Substitutions in a minibinder against an N-acetyltransferase domain-containing protein

The target is an N-acetyltransferase domain-containing protein, or possibly one domain of it: MPDCEISFNLSRIDFRSTSDLLMASYWGSGRSDETHRRAFANSLCAGAYIGGKQVGFGRAITDRTVFAYLADIIVWPEHRGRGIGTRLVQALIDHPDCKTVTHWSLATNDAHSVYEKLGFKPSTDGRYMRLDRIAPAE

The starting binder has 71 residues: MTSEERIEEIVKRMKEIGIDDEEAEELAQMILSVEPGIQNTFILVLEYVLEGNDKDQVKFIMEEIKEVIKQ

Folding the sequences together gives this model.
Amino acid sequence: MPDCEISFNLSRIDFRSTSDLLMASYWGSGRSDETHRRAFANSLCAGAYIGGKQVGFGRAITDRTVFAYLADIIVWPEHRGRGIGTRLVQALIDHPDCKTVTHWSLATNDAHSVYEKLGFKPSTDGRYMRLDRIAPAE
Amino acid sequence: MTSEERIEEIVKRMKEIGIDDEEAEELAQMILSVEPGIQNTFILVLEYVLEGNDKDQVKFIMEEIKEVIKQ
């Protein structure tokens, strides 16, 4: 099996493919390439790669201090159902720069099990999820 | 745009989608009172969720922001 690599190097992101896929998603229709360029530049972005080819993307809106919002977690269609989304989110929440981030939030219509495996819990109405954790000692 | 100008636009958009005027203004004052780094994060998240014109998602984020500020 090819190994899936996670990288936070924004220059490795295939912008054309990532932006197109996000604009085809139920949450990202109506966006522009300019919106995505600004969004990616202002987020901690993760790519997932098999054999050097991108197969997934995710980002966290955060200044890396206390709060982060997970956004635009997406896996290429032919690679779905293989845990890549979970690996992207795990890598984001475990990022060394985010050690002090104790409050993680997101919204999802259809991927709750991905986030529940990582300790996210639904809010009362179930569409929104939160991870609260204790920051490590400095 | 300044953070104050971005927050003013966020409040305007929140009212347009049906968030209570006083509730939107109160959140703006809370965001203005925090440190610039986390303030910018809140601005970016609100701008992101407001793109969807989804009042329920915006209300969820408002509550998350309040919770973080209280901590």

The site is mostly β-strand, with target Ile61, Phe67, Tyr69 and Tyr128 offering a nonpolar surface and Arg31, Asp63, Arg127 and Arg130 supplying charges. The binder's third helix lies against target Ile61, Phe67 and Tyr69, and its fourth extends the contact to His103, Ser105 and Tyr128. All structures and effects on binding described here are computed, with no experiment behind them.

The first mutant, binder glutamate 51 to arginine, is predicted to bind about as tightly as the start. This third-helix residue gives up a salt bridge to target Arg31 and only grazes Thr35, so the bridge seems to be worth little. The starting design remains the current lead.

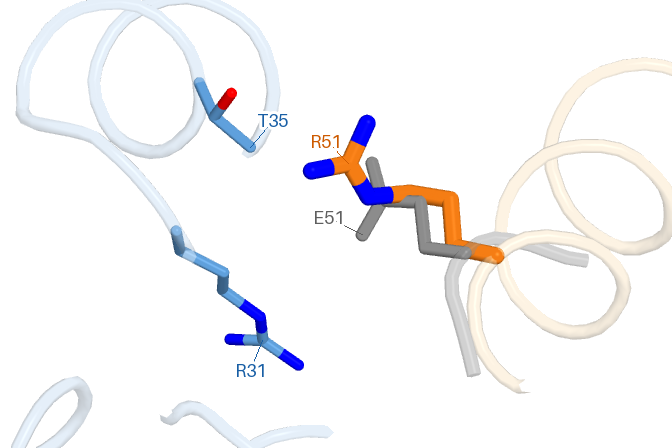
Glutamate 51 to arginine beside target Arg31 and Thr35, with the old side chain gray, the new one orange and target residues blue. Only one of the repeated predictions is pictured each time, with dashes for its possible hydrogen bonds; only those that persist from model to model count as bonds in the text.

Changing phenylalanine 60 to tryptophan in the binder's fourth helix gives a mutant predicted to bind more tightly. The larger ring keeps target Ser105 and Tyr128 and also reaches Leu106, probably covering more of the strand surface. Elsewhere, binder Thr41 gains packing against target Ile61, and binder Tyr48 loses its hydrogen bond to Arg31. Trp60 is carried forward.

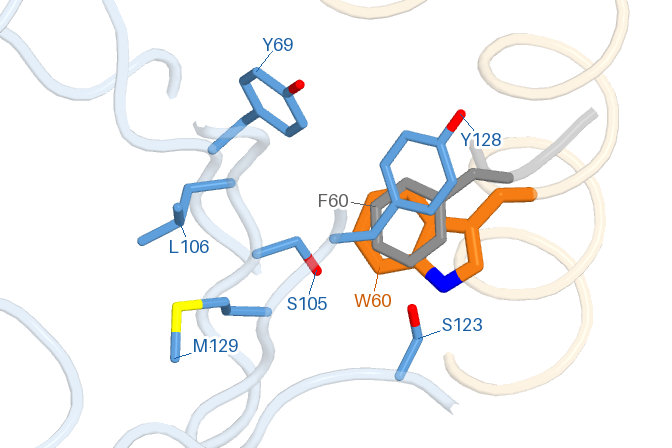
Phenylalanine 60 to tryptophan, with target Ser105, Leu106 and Tyr128.

With valine 45 to isoleucine and tryptophan 60 back to phenylalanine, the binder is predicted to bind much more weakly. Ile45, in the third helix, adds target Phe67 to its contacts with Ile61 and Tyr69, but position 60 loses Leu106, and the salt bridge to target Arg31 opens. Undoing the tryptophan presumably explains part of the loss, and the bulkier isoleucine may add to it.

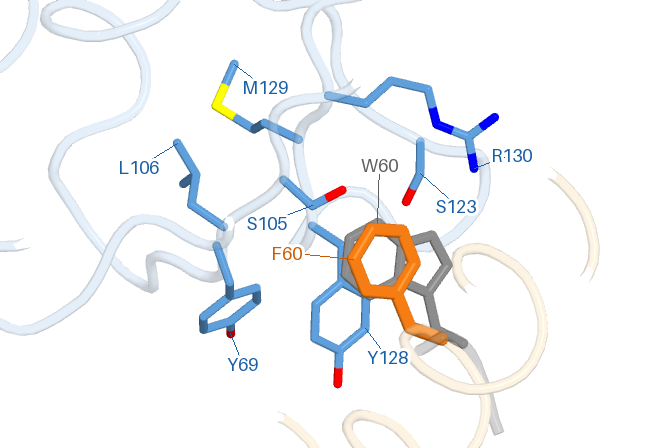
Tryptophan 60 to phenylalanine, with target Ser105, Leu106 and Tyr128.

A mutant combining tyrosine 48 to isoleucine with glutamine 57 to tryptophan is predicted to bind more weakly. In the current lead, Tyr48 on the third helix rests against target Ile61, Tyr69 and Ala71 and hydrogen-bonds to Asp72, whereas isoleucine hardly reaches the surface. Trp57, on the fourth helix, keeps the glutamine's contacts and adds target Ala107. Either substitution could be responsible, and neither is kept.

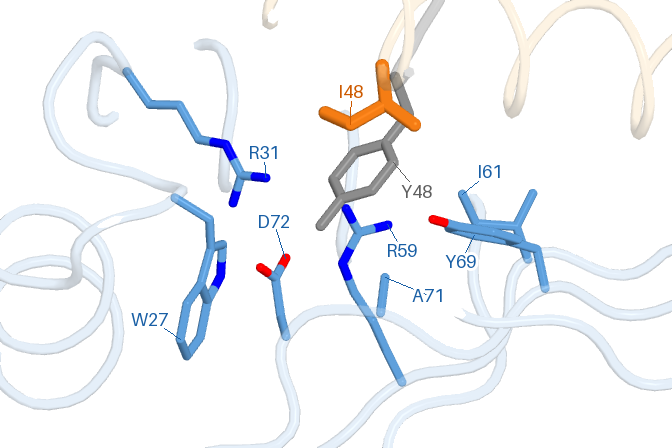
Tyrosine 48 to isoleucine, with target Ile61, Tyr69, Ala71 and Asp72.

Glutamine 57 to arginine, together with valine 68 to alanine, is predicted to make the design bind much more weakly. Arg57 retains the hydrogen bonds to target Tyr69 and Tyr128 and adds Ala107. Ala68, late in the fourth helix, still meets target Phe67 but loses His103. The cost could lie in that lost packing, in the new positive charge, or in both.

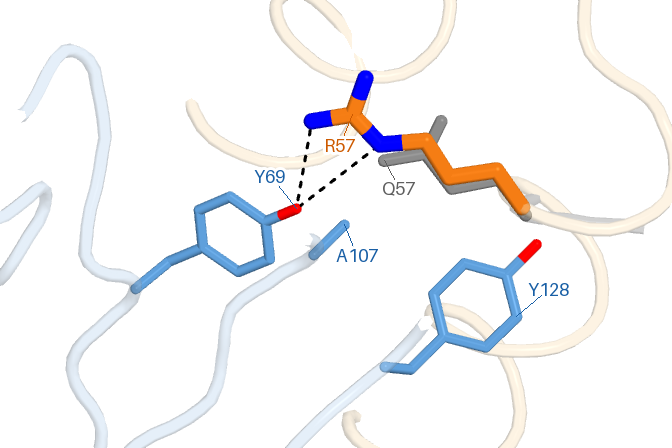
Glutamine 57 to arginine, with target Tyr69, Ala107 and Tyr128.

The glycine 37 to arginine mutant is also predicted to bind much more weakly. Early in the third helix, glycine just brushes target Asp63, and arginine brushes Asp63 and Thr65, so the contacts do not explain the drop. Perhaps the backbone here needs glycine's conformational freedom.

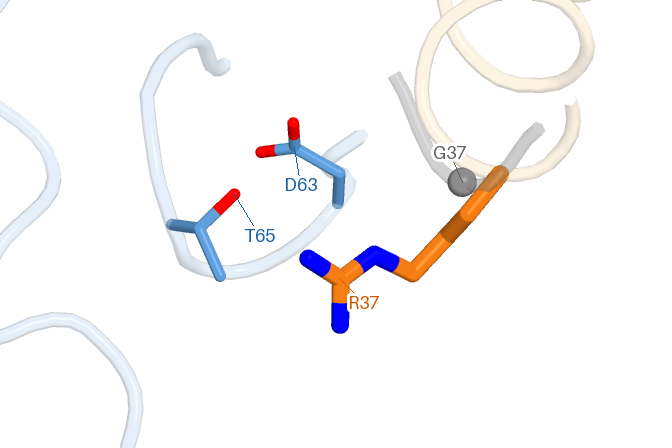
Glycine 37 to arginine, with target Asp63 and Thr65.

Valine 45 to threonine leaves predicted binding essentially unchanged. The side chain stays on target Tyr69 and trades Ile61 for Phe67. Threonine has nearly the shape of valine, which may be why its hydroxyl is tolerated. The current lead keeps Val45.

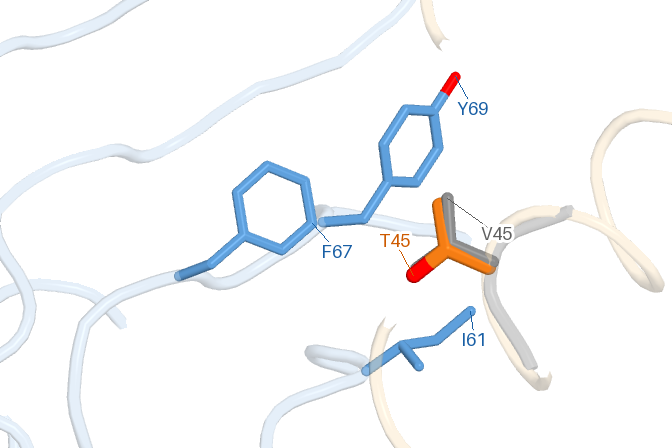
Valine 45 to threonine, with target Ile61, Phe67 and Tyr69.

The mutant pairing isoleucine 38 to leucine with tyrosine 48 to leucine is predicted to bind more tightly. Ile38, in the third helix, packs against target Asp63 and Val66 and makes a backbone hydrogen bond to Asp63, while Leu38 only skims that region. Leu48 keeps target Tyr69 but gives up Ile61, Ala71 and Asp72. These thinner contacts do not account for the gain, and neither substitution can be credited alone. Both leucines join the current lead.

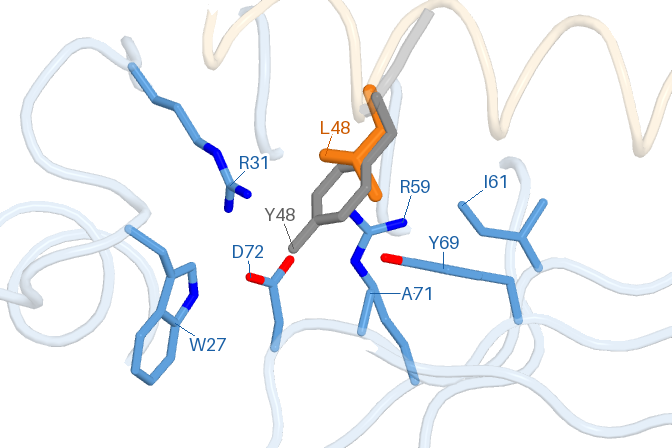
Tyrosine 48 to leucine, with target Ile61, Tyr69, Ala71 and Asp72.

After a change of phenylalanine 42 to glutamate, the binder is predicted to bind much more weakly. This third-helix ring lies against target Phe67, and glutamate finds no lasting partner. Binder Trp60 also loses target Leu106, and the Arg31 salt bridge breaks. A carboxylate is probably a poor replacement beside an aromatic surface, since it is costly to take out of water.

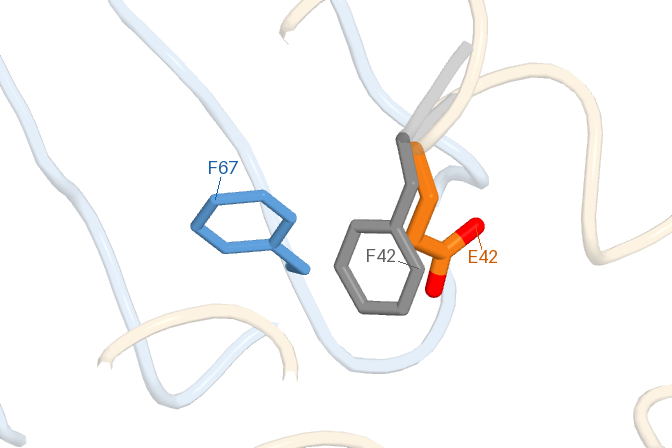
Phenylalanine 42 to glutamate, with target Phe67.

Aspartate 54 to glutamine makes no appreciable difference to predicted binding. In the loop between the third and fourth helices, a salt bridge to target Arg127 dwindles to a glancing contact. Binder Asp56 gains a hydrogen bond to target Tyr128, which may compensate. Asp54 stays.

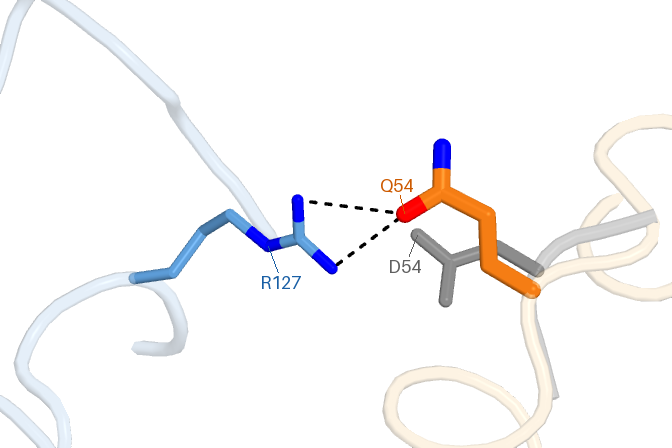
Aspartate 54 to glutamine, with target Arg127.

Leucine 38 to glutamate plus glutamate 51 to histidine yields a mutant predicted to bind much more weakly. Glu38 makes a backbone hydrogen bond to target Asp63, while His51 loses the bridge to Arg31. Since arginine at 51 gives up that bridge harmlessly, suspicion falls on placing an acid near target Asp63 and Val66, though this pair cannot prove it.

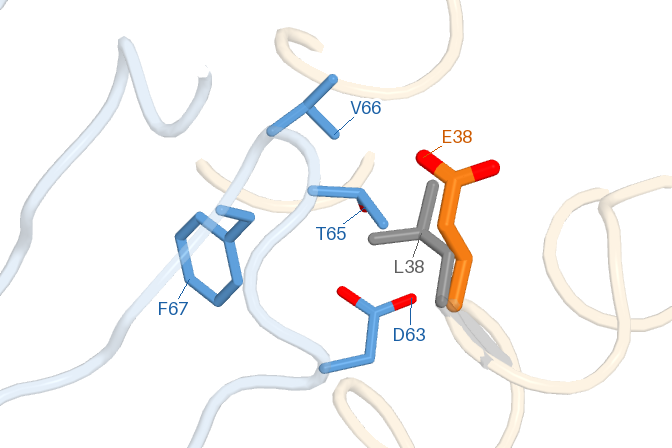
Leucine 38 to glutamate, with target Asp63, Thr65, Val66 and Phe67.

The aspartate 56 to glycine mutant is predicted to bind about as well as the current lead. Either residue at this fourth-helix position makes only marginal contact with target Tyr128, so there seems little to lose. The substitution is not kept.

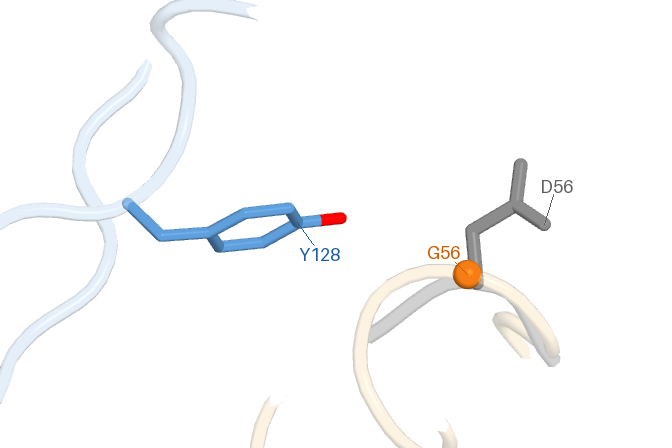
Aspartate 56 to glycine, with target Tyr128.

With glutamate 22 to lysine, predicted binding again holds steady. The position lies in the binder's second helix, and neither side chain has a stable contact with the target, which likely explains why reversing the charge matters so little. The current lead stands.

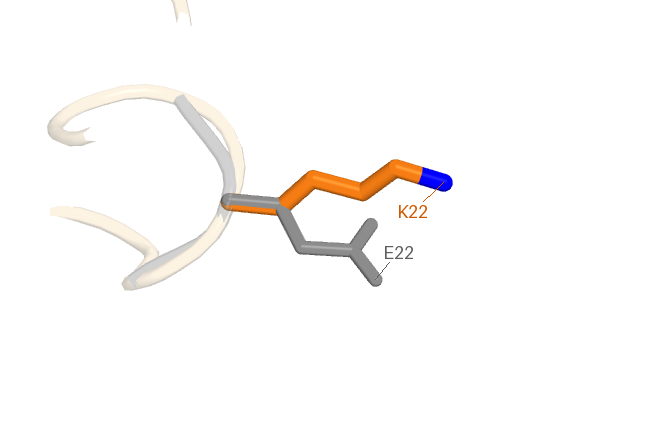
Glutamate 22 to lysine, with no target residue near enough to draw.

The glutamine 57 to histidine mutant is predicted to bind more tightly. Histidine preserves the hydrogen bond to target Tyr69 and the backbone hydrogen bond and packing with Tyr128. It adds target Ala107, while binder Trp60 picks up Met129. A compact polar ring may fit particularly well here, although tryptophan and arginine also reach Ala107 and their own effects are obscured by accompanying substitutions. His57 is carried forward.

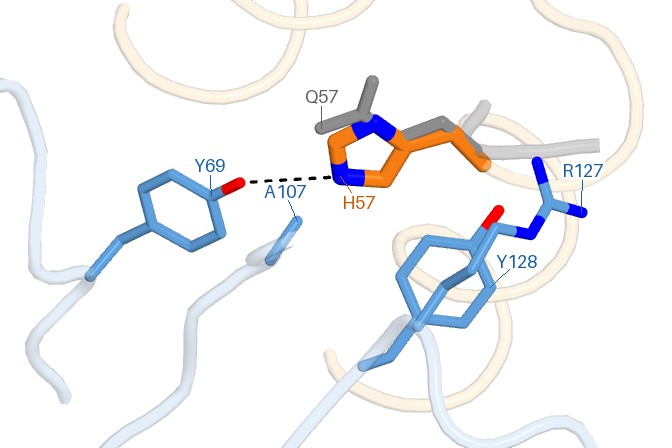
Glutamine 57 to histidine, with target Tyr69, Ala107 and Tyr128.

Glutamate 51 to glutamine is predicted to bind much like the new lead and is not adopted. Removing the charge reduces the salt bridge with target Arg31 to a light touch. Such pairs often contribute little, because water already solvates both partners well.

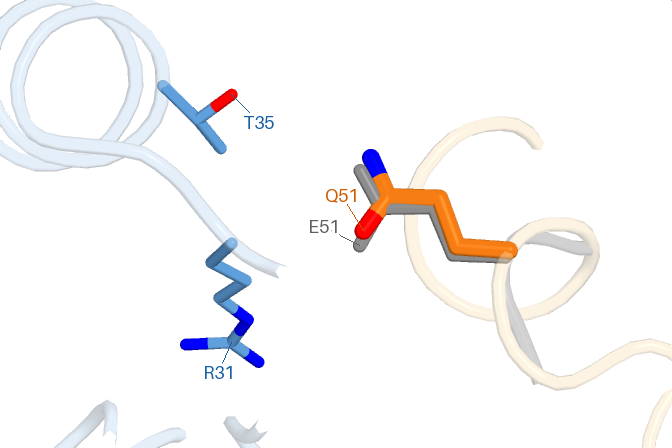
Glutamate 51 to glutamine, with target Arg31 and Thr35.

Glutamate 51 to arginine, repeated on the current lead, has no clear effect on predicted binding either. In place of the bridge, arginine skirts target Gly30, Arg31 and Thr35. The position appears indifferent to charge, and Glu51 remains.

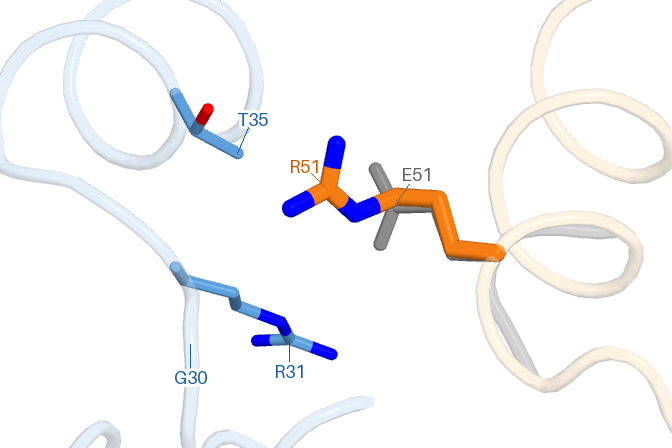
Glutamate 51 to arginine, with target Gly30, Arg31 and Thr35.

Changing phenylalanine 42 to tyrosine produces a binder predicted to bind more weakly. The ring still meets target Phe67, but binder Thr41 loses its own contact with that residue, while binder Leu38 gains one with Asp63. Taken with the glutamate result, this suggests that the position prefers a wholly nonpolar side chain.

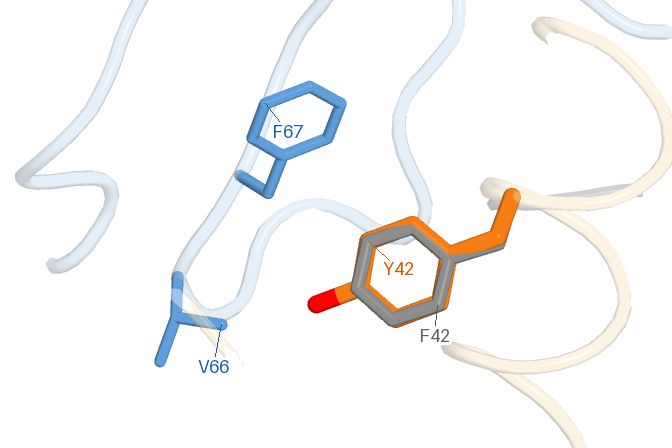
Phenylalanine 42 to tyrosine, with target Val66 and Phe67.

The leucine 38 to glutamine mutant is predicted to bind more weakly. In the current lead, Leu38 now sits against target Val66, whereas glutamine leans on Asp63, and binder Trp60 loses target Met129. Giving up a hydrophobic contact for a polar one is a plausible cause.

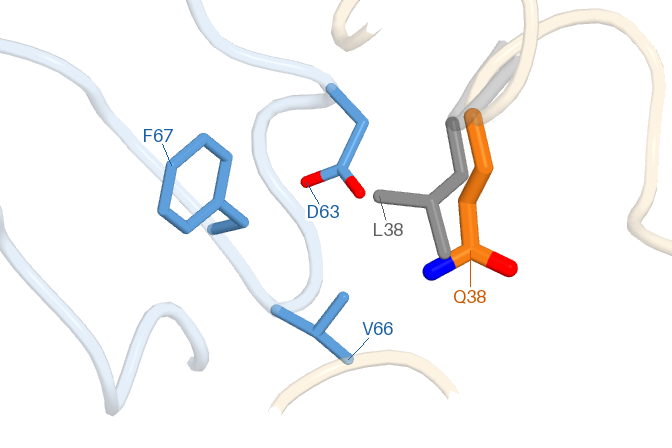
Leucine 38 to glutamine, with target Asp63, Val66 and Phe67.

With leucine 38 to histidine and aspartate 56 to methionine, the design is predicted to bind much more weakly. His38 leaves target Val66 for Asp63 and Thr65, hydrogen-bonding to Asp63. Met56 makes no persistent contact, and binder Trp60 again loses target Met129. The pattern resembles that of the other polar residues at 38, although methionine may share the cost.

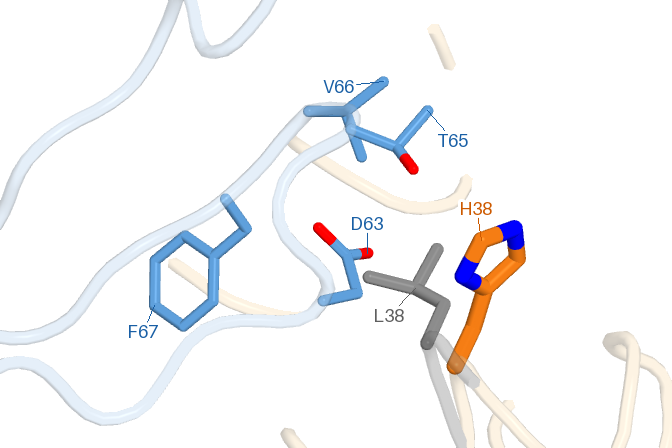
Leucine 38 to histidine, with target Asp63, Thr65, Val66 and Phe67.

The best design overall carries isoleucine 38 to leucine, tyrosine 48 to leucine, glutamine 57 to histidine and phenylalanine 60 to tryptophan. It is predicted to bind much more tightly than the start, and its interface is modelled with confidence.

Its sequence is: MTSEERIEEIVKRMKEIGIDDEEAEELAQMILSVEPGLQNTFILVLELVLEGNDKDHVKWIMEEIKEVIKQ

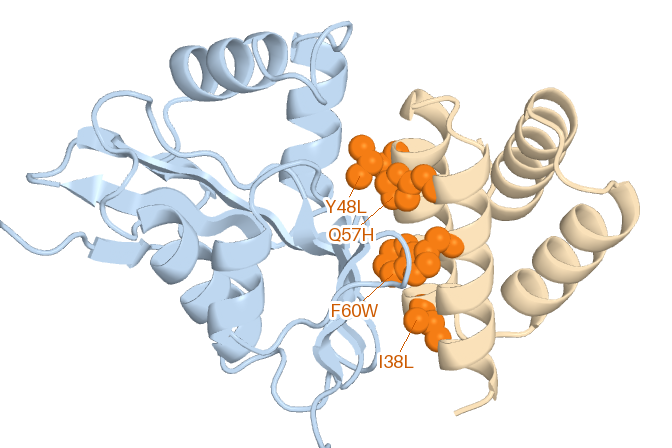
The final complex, with the target pale blue, the binder pale orange and side chains that differ from the start as orange spheres.

Against this target, the predictions favor a largely nonpolar face on the binder's third helix: Leu38 on target Val66, Phe42 on Phe67, and Val45, or the similarly sized threonine, on Tyr69. Leu48 also meets target Tyr69, but its benefit is seen only together with Leu38. On the fourth helix they favor a large aromatic, Trp60, over target Ser105, Tyr128 and Met129, and a hydrogen-bonding ring, His57, against Tyr69, Ala107 and Tyr128. Binder Thr41, Leu44, Ile61, Glu64 and Glu67 also line the interface, though no mutant tests them.

The salt bridges from binder positions 51 and 54 each look dispensable. The predictions argue against polar or charged side chains at 38 and 42, against arginine in place of Gly37 and, less certainly because the substitutions come in pairs, against enlarging Val45 or trimming Val68.